Researcher: The target is ATP synthase, subunit F, from Lactobacillales.

Target sequence: MKQYFISDNVHSLTGMKLVGVDGVLIKDQDSFEEAFQAVLERNDIGVLMISPKLIADHQDLVDEVRFNRSTPLIVEMLGPNEYASEQSSIADTIQRAIGISI

Starting minibinder: SDEEKYEELLEELKEAFKEAVQAKADLLEMYLKHPEKRAIAVKLIEYFAVRLPIGLIILQMIENGEFEEAREAIKELKELVEEGKKEIAAQ

Structure prediction before any mutation:
């Protein structure tokens, strides 16, 4: 099964496609619902990564999938600007990410 | 040259990314085939997914010509990927 992402960030799209992870760029709210349903119809997507703002704006739709299906696994993926909002140093940004333990 | 640094760092970043993508693929197989391991498989998939933005930040550094910062950050990303892979192997 494949990994896929839905994002409103063009840089995330470019970066993920560099490593063979396909995805779609969302420009408006109607585009998200169409893209999300298209993913559900594919049946070959095991991990679906979605930006937190898109999840928050479509919480009911996302929750229905999480509660009623084993796949796709829906996980949050921040964009680079959201992740590096504290710009004091790159090391601090990475250290925050490391601090999330298993 | 700056062009050589760009290409070398981009290739290193892509390799680290590909390893994280492969680790998540292995975890998805664990999730699908081992119901008793589903909770830990999800947790480890989230470990890698939460850290993907680090790779995107490094790509921005490379594109902005911040090559020494990118080189150090790639080393950190590689360590994070190896730590996650060790945890997978422990399951």

Modeller: Every structure and binding outcome here is computed, and nothing is measured.

Researcher: Say we put Y to P at position 31 into the binder. Gain, loss, or no real change?

Modeller: A predicted loss, so the starting design remains the template, our running best. In helix 1, binder Y31 hydrogen-bonds to the backbone of target S70 and rests against S70 and L73. With proline, no reliable bound arrangement emerges. Removing the ring and straining the helix may both contribute.

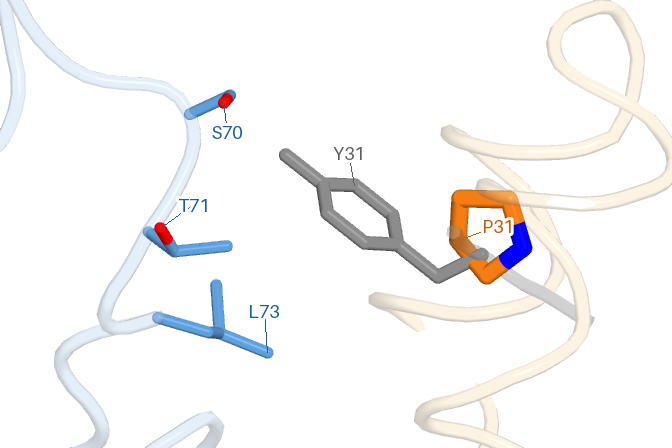
Y to P at position 31, with the old side chain gray, the new one orange, and target S70, T71 and L73 blue. The close-ups each come from a single predicted structure, whose polar contacts are dashed; only those that persist from model to model count as bonds in the text.

Researcher: Give me a call on F to M at position 17: keep, cut, or indifferent?

Modeller: Keep; predicted binding improves greatly, and this becomes the template. Both side chains touch target V19 from helix 1. Elsewhere, binder K24 gains target M49 and binder P53 gains target M77, while binder L52 loses target M16. Flexible methionine may let the helices settle better than a rigid ring does.

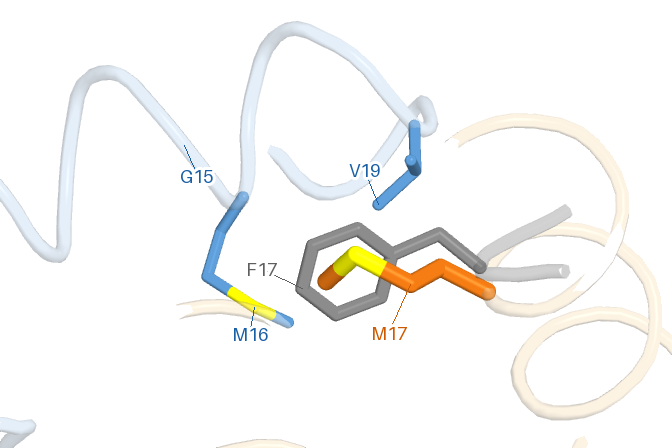
F to M at position 17, near target G15, M16 and V19.

Researcher: In your view, is K to Y at position 24 a gain or a loss?

Modeller: Seemingly a loss, as modelled. Binder K24 hydrogen-bonds to target Q3 and touches M49. Tyrosine contacts both and adds target V47, but lacks the hydrogen bond. Binder Y31 also loses its bond to target S70, suggesting that the bulky ring displaces helix 1.

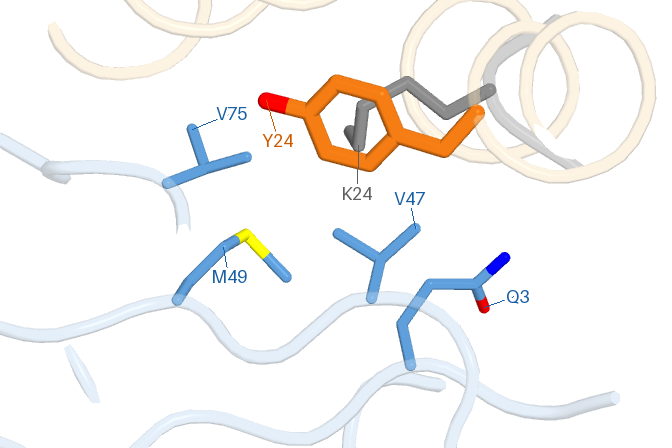
K to Y at position 24, near target Q3, V47 and M49.

Researcher: What is the net effect of I to K at position 57?

Modeller: A net loss in predicted binding. From helix 2, binder I57 lies against target P80, Y83, I90 and T93. Lysine trades these contacts for a hydrogen bond to target N81, which apparently does not repay the lost packing in this template.

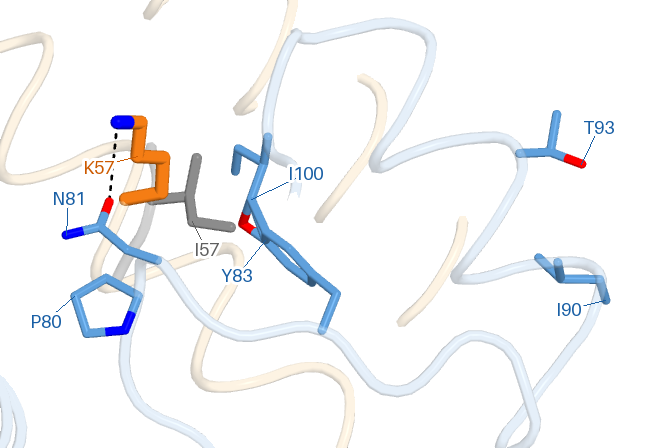
I to K at position 57, near target P80, N81, Y83 and I90.

Researcher: Tighter or looser after V to A at position 21?

Modeller: Predicted to be much looser. Binder V21 meets the target's own V21, and its backbone hydrogen-bonds to target Q3. The alanine variant cannot be placed with confidence, perhaps because a methyl group covers too little of this nonpolar patch.

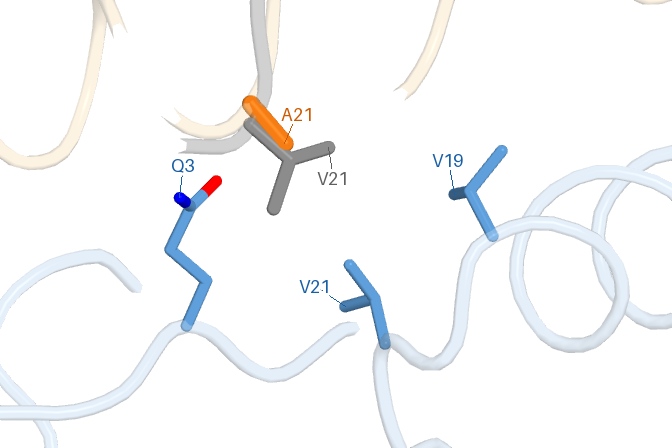
V to A at position 21, near target Q3, V19 and V21.

Researcher: Say we introduce Y to N at position 31. Gain, loss, or no real change?

Modeller: A large predicted loss. Asparagine still touches target L73 but gives up both the packing and the hydrogen bond at target S70. A short polar side chain probably cannot match tyrosine's reach.

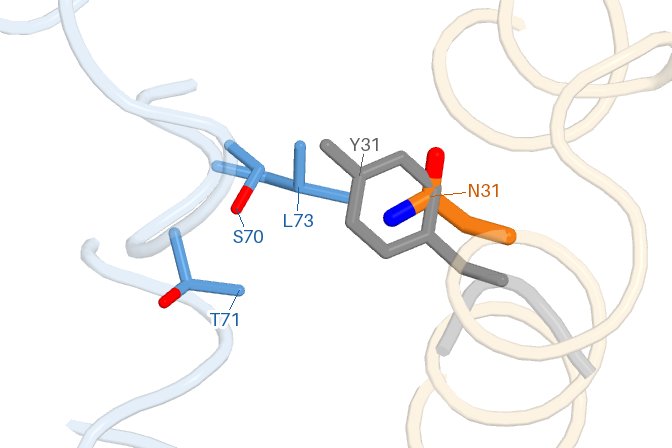
Y to N at position 31, near target S70, T71 and L73.

Researcher: Your call on A to Y at position 49: keep, cut, or indifferent?

Modeller: Cut; predicted binding worsens sharply. Binder A49, in helix 2, only grazes the target's strands. Tyrosine hydrogen-bonds to target Q3 and contacts V47, M49 and V75, but binder K24, L32 and V42 lose target M49, M1 and L73, respectively. The ring may act as a wedge, making its own contacts at the expense of others.

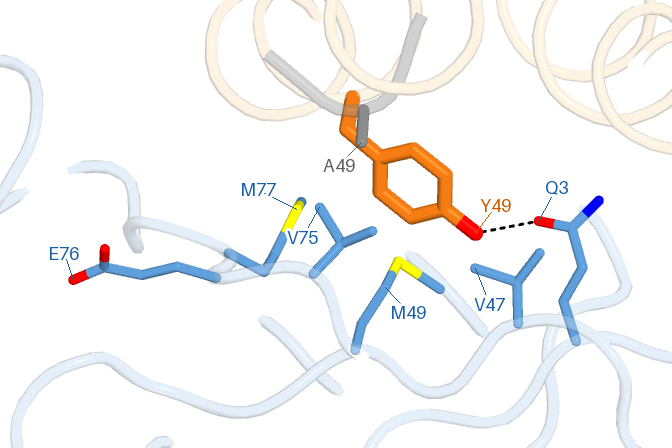
A to Y at position 49, near target Q3, V47, M49 and V75.

Researcher: Would you call R to T at position 51 a gain or a loss?

Modeller: The prediction points to a loss. Binder R51 reaches from helix 2 to hydrogen-bond with the backbone of target I100. Threonine makes no lasting contact, probably being too short, and binder K24 also loses its bond to target Q3.

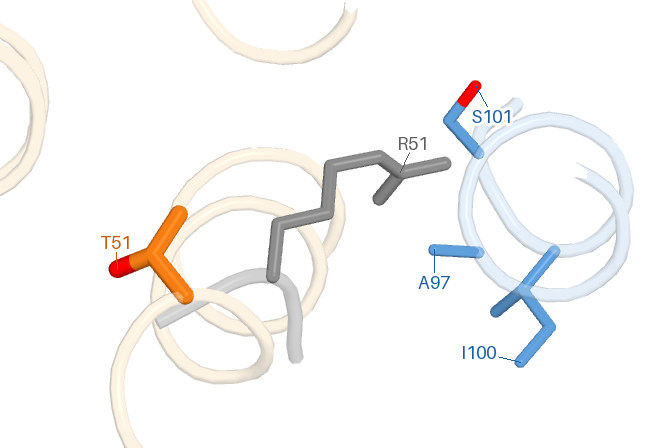
R to T at position 51, near target A97, I100 and S101.

Researcher: What is the net effect of P to Q at position 53?

Modeller: No net effect is predicted, so the template stands. At this helix 2 site, glutamine retains target M77 and Y83 but drops L78. Binder L52 and L56 gain target M16 while other contacts lapse, so the changes may cancel.

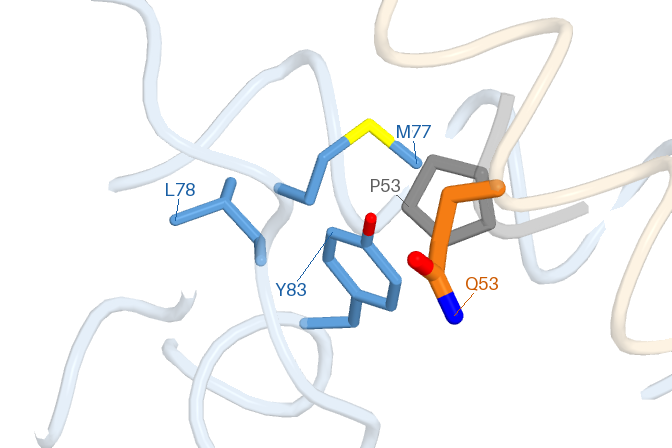
P to Q at position 53, near target M77, L78 and Y83.

Researcher: Tighter or looser after K to I at position 24?

Modeller: Tighter, as modelled, and the mutation joins the template. Isoleucine gives up lysine's hydrogen bond to target Q3 but nestles against Q3 and V47, while binder L52 takes over target M49. Since tyrosine also reaches V47 yet fares worse, the site seems to favor a compact nonpolar shape.

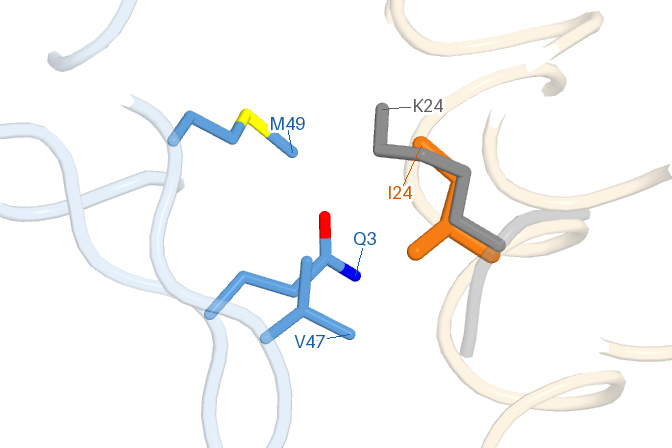
K to I at position 24, near target Q3, V47 and M49.

Researcher: Say we make Y to D at position 47. Gain, loss, or no real change?

Modeller: No real change in the prediction, so tyrosine stays. In this template, neither side chain keeps a hold on the target, which may explain why this helix 2 position tolerates such different chemistry.

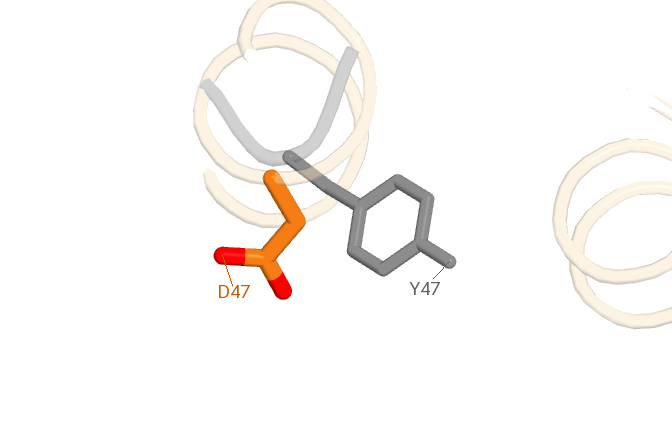
Y to D at position 47, with no target residue close enough to draw.

Researcher: Give me a call on P to G at position 53 with I to K at position 57.

Modeller: Keep; computed binding improves, and both enter the template. Glycine only brushes target M77 and Y83, where proline sits firmly. Lysine gives up target I94 and I98, retains Y83 and hydrogen-bonds to the backbone of P80. New hydrogen bonds also link the binder's I54 backbone to target Y83, and binder Q60 to target N81.

Replacing proline may let helix 2 fit this target loop differently. Lysine alone fares worse in an earlier template and glycine is never tried alone, so the credit belongs to the pair.

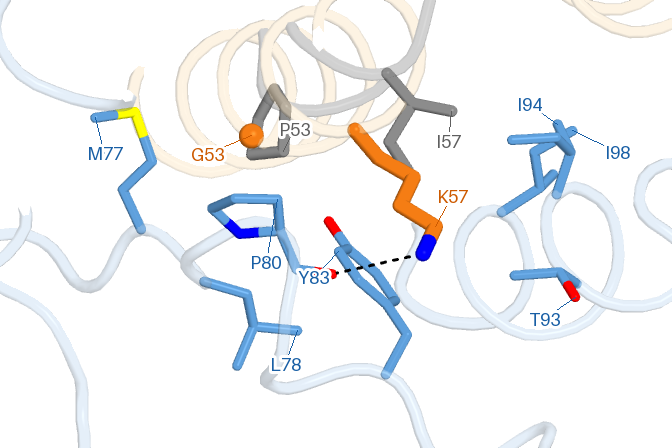
P to G at position 53 and I to K at position 57, near target M77, P80 and Y83.

Researcher: Do you see I to W at position 54 as a gain or a loss?

Modeller: Seemingly neither; a predicted wash, so isoleucine stays. Binder I54 contacts target I94 and A97, whereas tryptophan meets I90 and loses the backbone bond to Y83. Binder K57 also loses its bond to target P80. The ring's new packing may offset these losses.

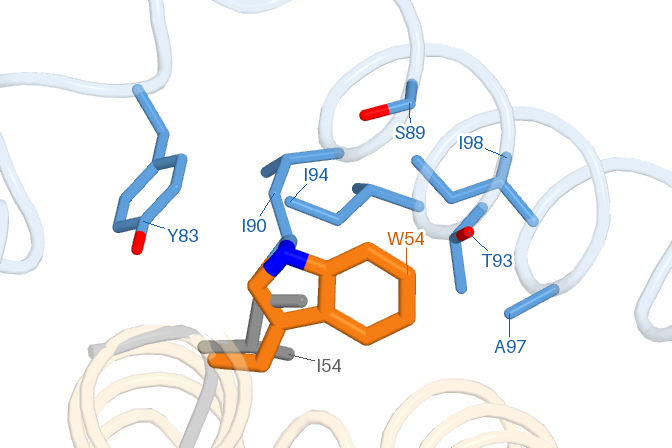
I to W at position 54, near target Y83, I90, I94 and A97.

Researcher: What is the net effect of A to Y at position 25 with L to T at position 28?

Modeller: None is predicted, and neither is kept. In helix 1, position 25 only skims the target with either residue. Binder L28 sits against target M1, G46 and V47, which threonine hardly reaches. The contacts do not explain why this costs so little.

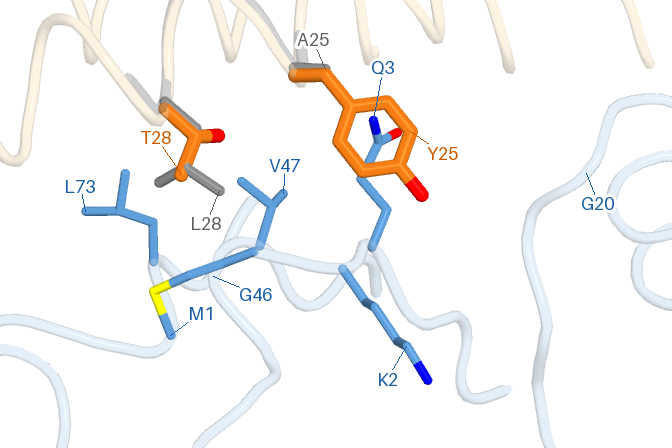
A to Y at position 25 and L to T at position 28, near target M1, Q3, G46 and V47.

Researcher: Tighter or looser after I to D at position 54 with E to N at position 63?

Modeller: Neither, really, in the prediction, so the template holds. Aspartate keeps the backbone bond to target Y83 and adds another hydrogen bond to it, but leaves I94 and A97. Asparagine loses binder E63's bond to target H11. These effects may balance, though this round cannot separate them.

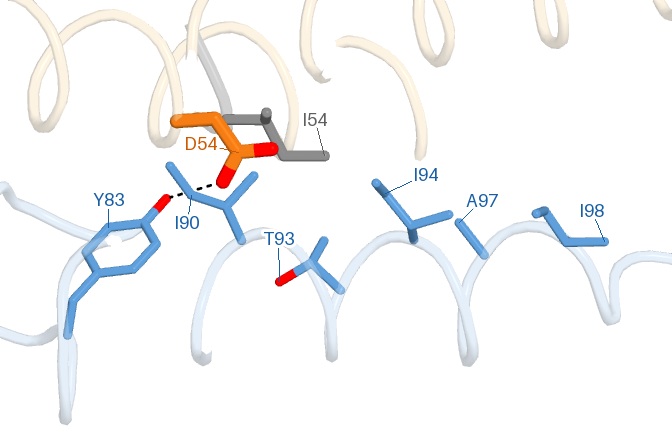
I to D at position 54, near target Y83, I94 and A97.

Researcher: Say we introduce L to I at position 32. Gain, loss, or no real change?

Modeller: No real change is expected, and leucine stays. Both touch target M1 from helix 1, consistent with their similar size and nonpolar character.

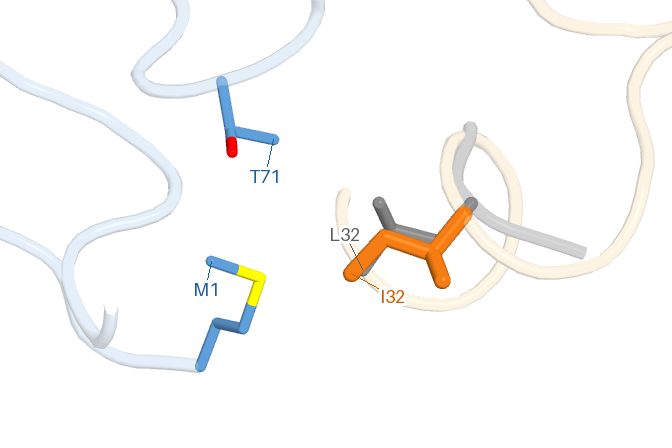
L to I at position 32, near target M1 and T71.

Researcher: Keep, cut, or indifferent on E to D at position 66 with E to R at position 69?

Modeller: Indifferent; predicted binding is flat, and neither carries forward. Binder position 66 lies in a loop and makes no stable contact either way. In helix 3, binder E69 only grazes target I90 and arginine finds no partner, so little seems to be at stake.

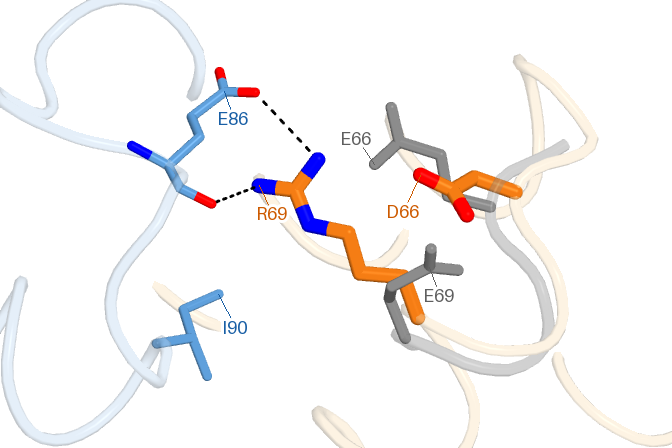
E to D at position 66 and E to R at position 69, with target E86 and I90.

Researcher: In your view, is V to G at position 21 with L to K at position 32 a gain or a loss?

Modeller: A loss, going by the prediction. Glycine keeps the backbone bond to target Q3 but loses target V21, and binder I24 leaves target V47. Lysine still touches target M1. The alanine round makes the missing valine a likely cause, though lysine may contribute.

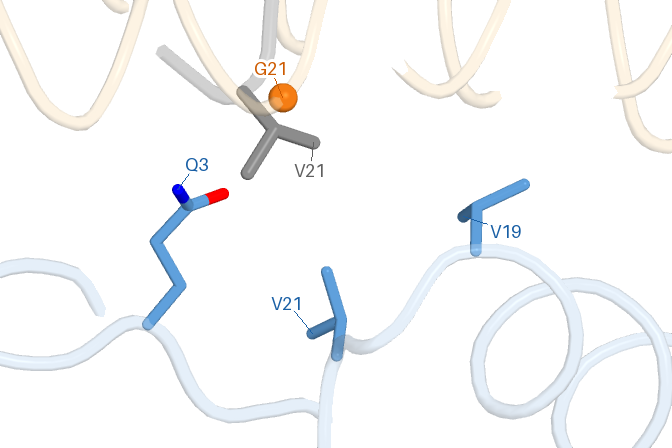
V to G at position 21, near target Q3, V19 and V21.

Researcher: What is the net effect of K to W at position 14?

Modeller: No net effect on computed binding, so lysine stays. From helix 1, tryptophan adds target L18 to the existing V19 contact. Binder L52 and L56 lose target M16 and G15, respectively, perhaps cancelling any benefit.

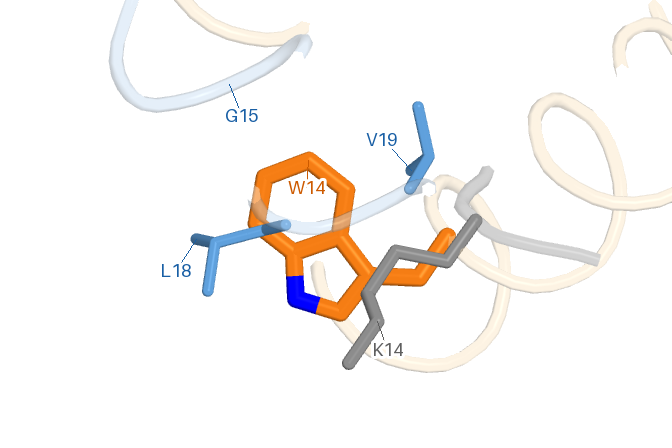
K to W at position 14, near target G15, L18 and V19.

Researcher: Which design is best overall?

Modeller: The one combining F to M at position 17, K to I at position 24, P to G at position 53 and I to K at position 57. It is predicted to bind far better than the start, with a confidently modelled interface.

Its sequence: SDEEKYEELLEELKEAMKEAVQAIADLLEMYLKHPEKRAIAVKLIEYFAVRLGIGLKILQMIENGEFEEAREAIKELKELVEEGKKEIAAQ

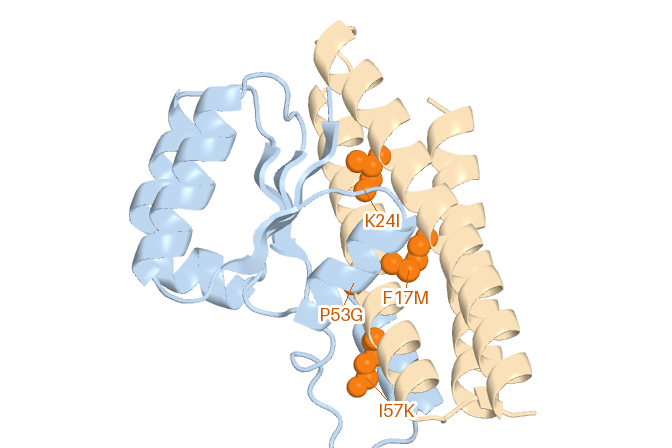
The whole final complex, with the target pale blue, the binder pale orange and side chains that differ from the start as orange spheres.

Researcher: What does this target want from a binder?

Modeller: Along binder helix 1, the predictions favor medium-sized nonpolar side chains: M17 against target V19, V21 against target V21, and I24 against target Q3 and V47. They also favor tyrosine at position 31, spanning target L73 and the S70 backbone.

On helix 2, they favor a small residue at position 49, arginine's reach at 51, and G53 paired with K57, which comes with hydrogen bonds to the target's loop at P80, N81 and Y83. Binder positions 14, 47 and 54 appear more tolerant.

They disfavor aromatic rings at binder positions 17, 24 and 49, shrinking 21 or 51, proline or asparagine at 31, and lysine at 57 without its partner mutation. An added contact seems to help only when the rest of the interface still fits.